# Minibinder design against a ferredoxin family protein

The starting design is a helical minibinder of 91 residues that rests mainly its first two helices against the target, a ferredoxin family protein. Structures and outcomes alike are computed here, with each effect coming from a comparison of predicted interfaces and nothing measured.

Target sequence: MSEEKLYAGIPRREIPWYPRINYELCIGCGQCYNFCPHGVYEWDEEKDRPVVVNPYECVIGCVACGKICDQDAISFPKKEEINDLIKRLREKYAHEKGGSGPGG

Starting binder: PSYYEILEKLKKFLEEDQIIDAANTYEVLLEKVKDESPKAKKYLEANKDKSSIIIEKGVENLDLSEEEKEKVREAKEDMKKIIKDIEKELN

Modelled complex:
Amino acid sequence: MSEEKLYAGIPRREIPWYPRINYELCIGCGQCYNFCPHGVYEWDEEKDRPVVVNPYECVIGCVACGKICDQDAISFPKKEEINDLIKRLREKYAHEKGGSGPGG
Amino acid sequence: PSYYEILEKLKKFLEEDQIIDAANTYEVLLEKVKDESPKAKKYLEANKDKSSIIIEKGVENLDLSEEEKEKVREAKEDMKKIIKDIEKELN
């Protein structure tokens, strides 16, 4: 069984870098959905607003859609916290040899 | 967003040395204007690998090789040059 998407040898799903939408601020302008080329967003036609459906397609470190949003409705984790997490995960996976991780 | 808005954001990301954001915004710009700018279409196809290294290696605590650092620097300069070409074609 092959591993899923990797980032620098780390399973991408272990790195929580993706946009988070505050729907109290979002006005449904569609700029983030139309801007992002990676399929992170889909459009909810019933509620006329963006939805993050593929969070792990977000490029780690990218905040461009948040800078595009005039309502400041999109937030990201702090880059320093994500960098620290990635450093720890790289050390973890650099030392992993079969059988030492969670049973799987 | 309009191509003008995307272009203005790209220029600001480059000025502030926010390279990950610049690389993503650059790809968005090229895709948005490729049907109106033949150079944008060609740059999108020819330079995708340079932008990919920025996107894949953009987390600051990754150790980039000297070759990778050179590719990042080249991609930054290419983005600046391509912006000028696209502006000229769309005026």

Helix 2 runs through the middle of the site. Its I20 lies against target G61 and C62, and D21 hydrogen-bonds to the backbone of target V63 and A64. N24 hydrogen-bonds to target H38 while touching target V59 and C62. Further along, T25 meets target F35, and V28 meets both F35 and P37.

On one flank, binder P1 nestles among target Q31, N34, F35 and I68. From helix 1, K9 hydrogen-bonds to the backbone of target K67 and leans on I68, while F13 covers target A64 and K67. On the other flank, binder I55 touches target V59, and the binder's own V59 sits against target Y7, I60 and N83.

## I20M

Predicted binding affinity following I20M turns out lower. The original isoleucine in helix 2 rests on target G61 and C62, whereas the methionine variant has no reliable placement on the target. Glycine leaves its backbone exposed, and a compact, branched side chain may cover that surface better than a long, flexible one. I20 stays.

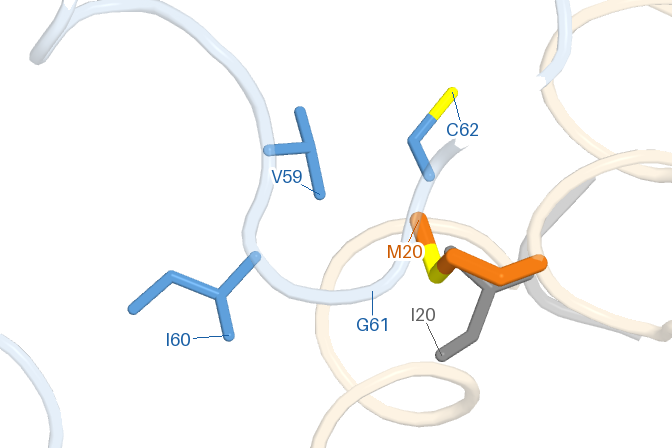
The I20M swap beside target V59, I60, G61 and C62, with the old side chain in gray, the new one in orange and target residues in blue. Throughout, dashed lines are the polar contacts of just the one model drawn; the description keeps to bonds found in a majority of the models.

## E56F

Against the starting design, the E56F variant loses on predicted affinity. E56, in helix 3, only grazes target Y7. A phenylalanine could in principle stack with that tyrosine, but no dependable complex emerges. So faint an original contact does not explain the loss, and the swap is dropped.

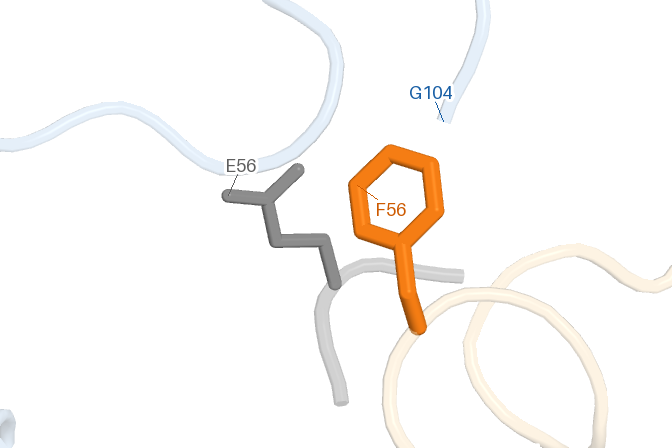
The E56F swap, shown with target G104.

## D21I

If you make D21I in this binder, modelled binding to the target goes down. Aspartate accepts hydrogen bonds from the backbone of target V63 and A64. Isoleucine cannot, and its variant finds no convincing binding position. The likely cost is covering polar backbone groups without giving them a partner, so D21 is retained.

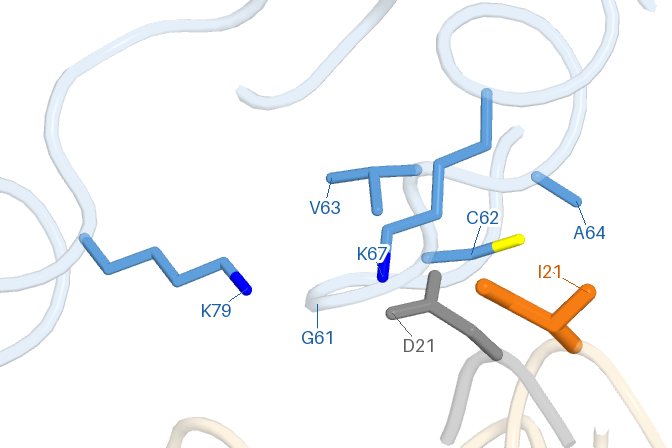
The D21I swap near target G61, C62, V63, A64, K67 and K79.

## P1A/E5M/E60V

With P1A/E5M/E60V, the computed affinity of the binder for the target falls. Of the original residues, P1 has the most substantial role, fitting against target Q31, N34, F35 and I68. E5 in helix 1 just brushes target Q31, and the loop residue E60 does the same to target N83.

The variant's placement is uncertain. Losing the proline ring could matter, as could trading surface charges for nonpolar groups, but these effects cannot be separated. None of the swaps is kept.

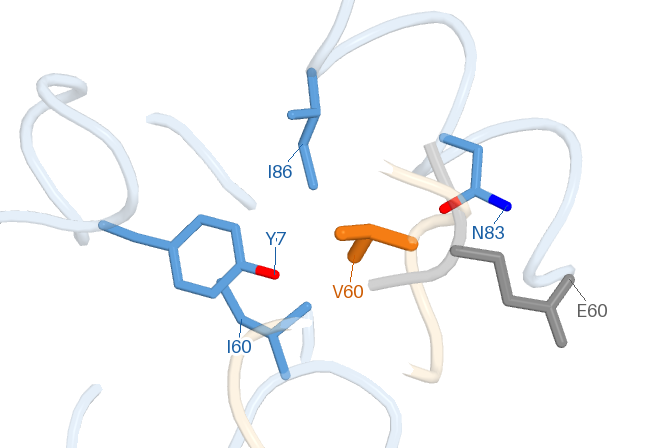
The E60V swap near target Y7, I60, N83 and I86.

## L62Q

Quick pass on L62Q: it seems to hurt binding in the prediction. L62 lies in the loop after helix 3, in light contact with target Y7 and R90, and with glutamine the complex is no longer well defined. Those contacts explain little, though leucine may help hold the loop against the binder's own core. The starting design remains the best design so far.

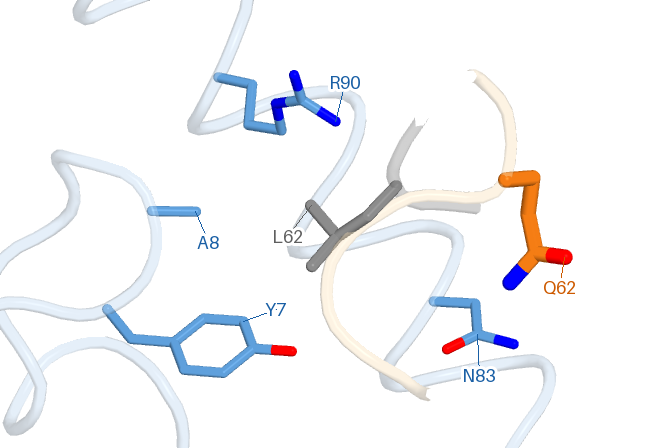
The L62Q variant laid onto the earlier design's pose, near target Y7, A8, N83 and R90.

## V28S

The V28S form of the binder is predicted to grip the target far more tightly. Valine at this helix 2 position offers only nonpolar contact with target F35 and P37. Serine still touches F35 and adds a hydrogen bond to its backbone. Binder E27 also comes to rest on target P37.

A small hydroxyl-bearing side chain appears to suit this spot, satisfying a backbone group while perhaps letting the helix settle closer. The gain belongs to this swap alone, and V28S becomes the best design so far.

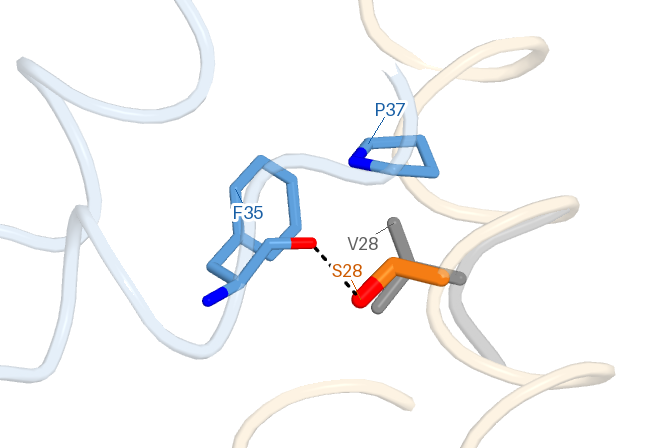
The V28S swap beside target F35 and P37.

## E27M/I55S

Modelled affinity following E27M/I55S turns out essentially unchanged from the V28S design. Methionine preserves the contact of E27 with target P37 but gives up its hydrogen bond to H38. In helix 3, serine only skims target Y7 and V59, where isoleucine sat against V59. Binder D21 picks up contact with target A64.

Neither the E27 hydrogen bond nor the bulk of I55 looks indispensable, although opposing effects could be cancelling. The pair is not carried forward.

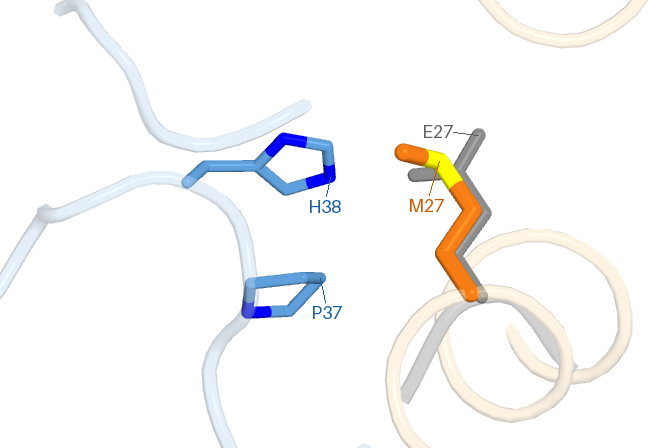
The E27M swap beside target P37 and H38.

## E27G/S28Q/E60T

Against the best design so far, the E27G/S28Q/E60T variant loses heavily on predicted affinity. Glycine removes the side chain that meets target P37 and H38, and it tends to loosen helices. Glutamine puts a longer group where serine bonds to the backbone of target F35, while threonine alters a marginal contact with target N83.

No trustworthy binding position results. Disturbance of helix 2 is a plausible cause, though no one swap can be blamed, and all are discarded.

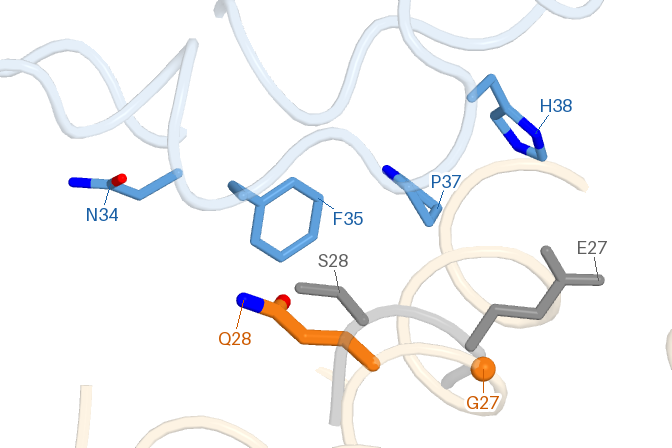
The S28Q and E27G swaps near target N34, F35, P37 and H38.

## F13Y/E56R

If you make F13Y/E56R, computed binding goes down sharply. F13 lays its ring over target A64 and K67, and tyrosine adds a hydroxyl that may lack room or a partner there. Arginine reverses the charge at binder position 56, near target Y7.

The model cannot settle on a complex. Position 56 also fared poorly as phenylalanine, so the tyrosine need not be responsible. Both original residues stay.

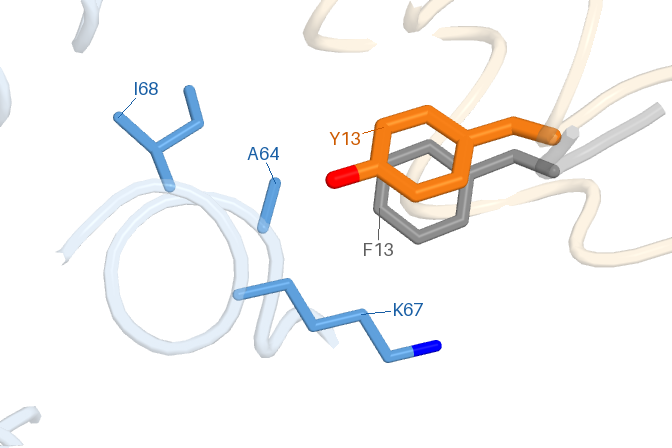
The F13Y swap beside target A64, K67 and I68.

## P1W/N24L

With P1W/N24L, predicted affinity falls a long way. Tryptophan is much bulkier than the proline tucked against target Q31, N34, F35 and I68. Leucine is close to asparagine in size and might still touch target V59 and C62, but it cannot hydrogen-bond to H38.

The variant has no dependable docking position. Crowding at the terminus or a lost polar anchor could each account for that, and the pair is set aside.

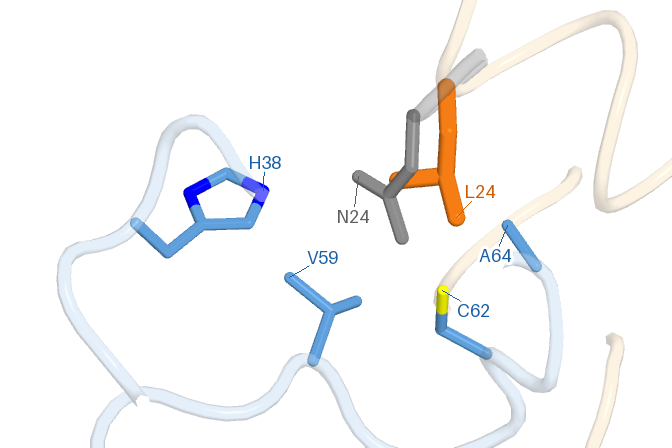
The N24L swap among target H38, V59, C62 and A64.

## F13V/N24M/E27M

Quick pass on F13V/N24M/E27M: it seems to hurt modelled binding badly. The smaller V13 reaches target K67 but no longer A64. M24 lies against target V59, G61 and C62, while M27 has no consistent partner. Neither methionine keeps the hydrogen bond to target H38.

The binder shifts as a whole. Its I6 and L10 meet target F35, and K9 forms a salt bridge with target D70. Meanwhile P1 leaves target F35, I20 leaves target G61, and K9 loses its bond to the K67 backbone.

E27M was tolerated in a variant that kept F13 and N24, which points toward those positions, or toward the cost of abandoning H38 altogether. The V28S design stands.

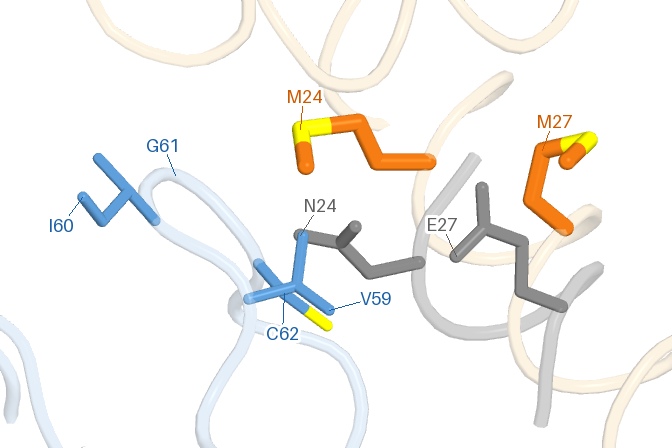
The N24M and E27M swaps with target V59, I60, G61 and C62, the old binder laid onto the new pose.

## D21Q/E27D

The D21Q/E27D form is expected to grip the target far less tightly. Glutamine lies against target C62, V63 and A64 but does not reproduce the backbone hydrogen bonds of aspartate. D27 still touches target P37 and is apparently too short to bond with H38. Binder S28 gains contact with P37, while K9 loses its bond to the backbone of target K67.

Since the E27 hydrogen bond was expendable in E27M/I55S, position 21 is the stronger suspect. Polarity alone may not suffice there if the side chain is too long. Neither swap is adopted.

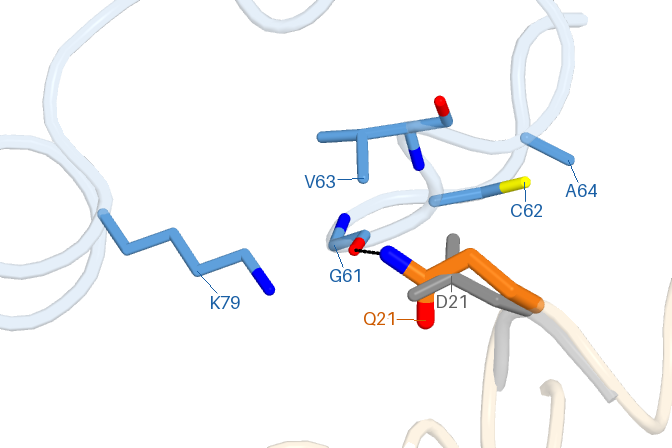
The D21Q swap near target G61, C62, V63, A64 and K79.

## I20E

Computed affinity following I20E turns out much lower. A carboxylate replaces the hydrocarbon covering target G61 and C62, and the binder can no longer be placed with any certainty. Burying a charge here is probably costly. Together with I20M, this suggests that the patch favors both the nonpolar character and the shape of isoleucine, which stays.

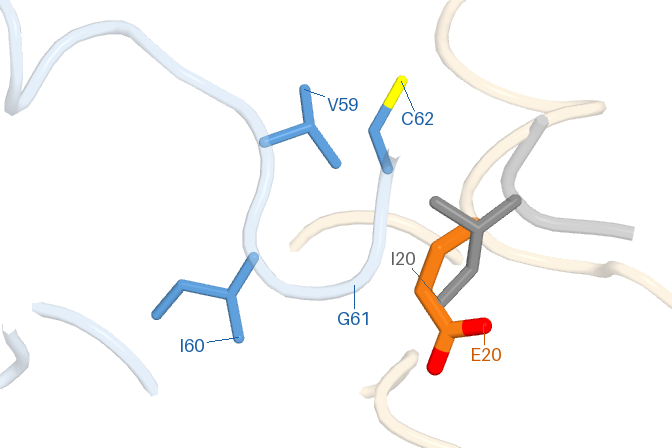
The I20E swap beside target V59, I60, G61 and C62.

## S28K

Against the best design so far, the S28K variant loses by a wide margin on predicted affinity. The serine hydroxyl that bonds to the backbone of target F35 gives way to a long, charged chain, and the modelled complex becomes unreliable. With valine inferior to serine and glutamine part of another large loss, the space here seems to suit something small and polar. S28 remains.

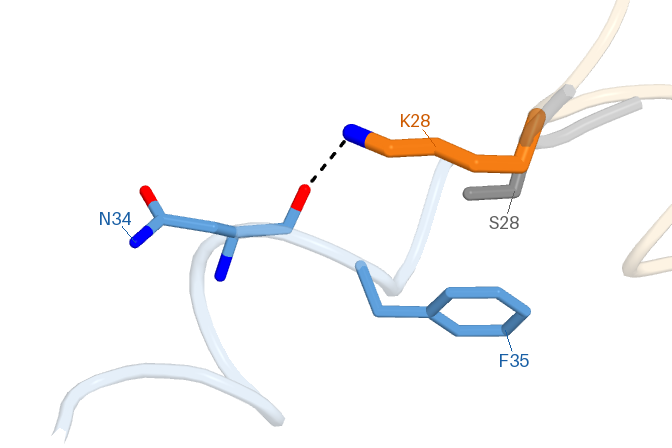
The S28K swap beside target N34 and F35.

## K9L/D21S/E60D

If you make K9L/D21S/E60D, predicted binding goes up. L9 gives up the hydrogen bond to the backbone of target K67 and instead lies against K67 and I68. S21 keeps a hydrogen bond to the backbone of target V63, though not A64. D60 forms a salt bridge with target K79, where glutamate merely brushed N83.

Elsewhere, binder I6 meets target F35, F13 reaches target V63, and the backbone of binder K57 bonds to target Y7. Leucine plausibly suits the nonpolar stem of K67, and serine, unlike isoleucine or glutamine, preserves the short polar link at position 21. The credit cannot be divided, and all three swaps join V28S in the best design so far.

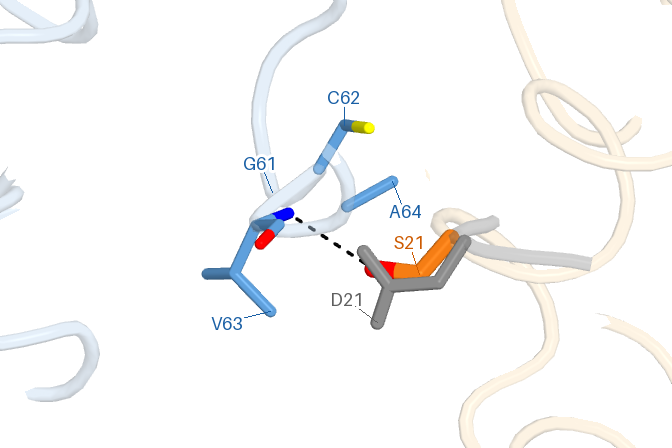
The D21S swap near target G61, C62, V63 and A64.

## K12E/I83V

With K12E/I83V, the modelled affinity of the binder for the target rises. K12 in helix 1 has no lasting target contact, and E12 only grazes target K67. Binder position 83, in helix 4, makes no steady contact as either isoleucine or valine.

The gains appear at other positions. Binder E16 forms a salt bridge with target K67, Q18 hydrogen-bonds to target K79, and binder V59 settles against target Y7. In exchange, P1 loses target I68, F13 loses target V63, and E27 loses target P37.

Reversing a positive charge near target K67 may favor the E16 pairing, although a subtle adjustment of the binder by V83 could also contribute. Both swaps are kept.

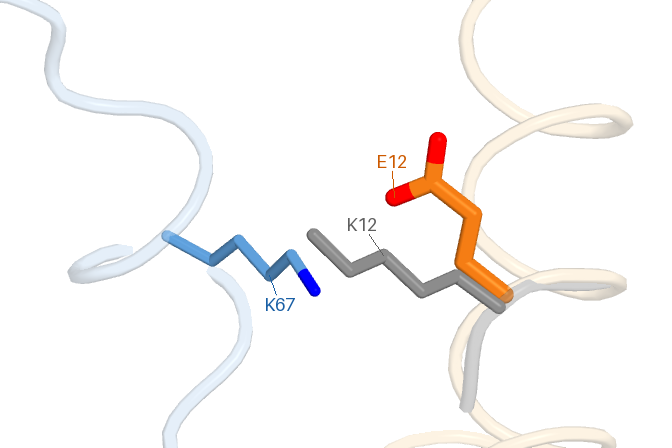
The K12E swap near target K67.

## The final design

The best design overall carries K9L/K12E/D21S/V28S/E60D/I83V. Its interface is confidently modelled, and its predicted binding is far better than that of the start.

Final binder: PSYYEILELLKEFLEEDQIISAANTYESLLEKVKDESPKAKKYLEANKDKSSIIIEKGVDNLDLSEEEKEKVREAKEDMKKIVKDIEKELN

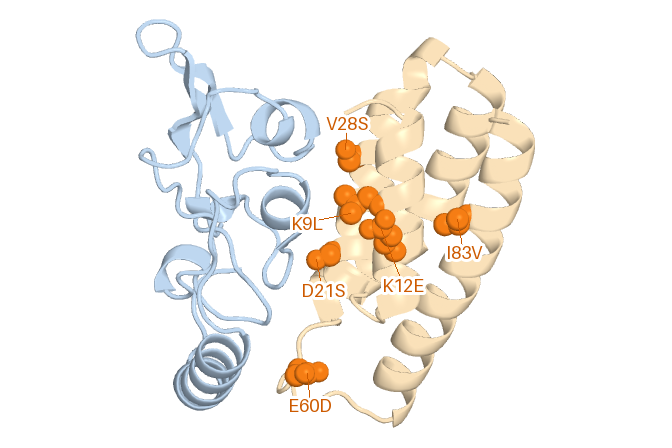
The whole final complex, with the target in pale blue, the binder in pale orange and side chains that differ from the start as orange spheres.

## What this target wants from a binder

The predictions favor a helix 2 that combines close nonpolar fit with short hydrogen-bonding side chains. Binder I20 covers target G61 and C62, S21 bonds to the backbone of target V63, and N24, joined by E27, engages target H38. S28 bonds to the backbone of target F35 and has the clearest individual support of any swap.

Around this center, the models favor nonpolar contact from binder P1, I6, L9 and F13 across target F35, A64, K67 and I68. Binder E16 and Q18 supply acidic and polar partners for target K67 and K79, respectively. On the other flank, binder V59 and L62 rest on target Y7. Several of these preferences come from grouped swaps or untested contacts and are less certain, and the D60 salt bridge is not among the final design's main contacts.

The predictions argue against methionine or glutamate at binder position 20, nonpolar or long side chains at 21, and long side chains at 28. Nonpolar replacements for N24 and changes to P1 or F13 appear only in losing combinations. Even the lightly contacting E56 and L62 fare better left alone, so a faint contact does not make a position free to change.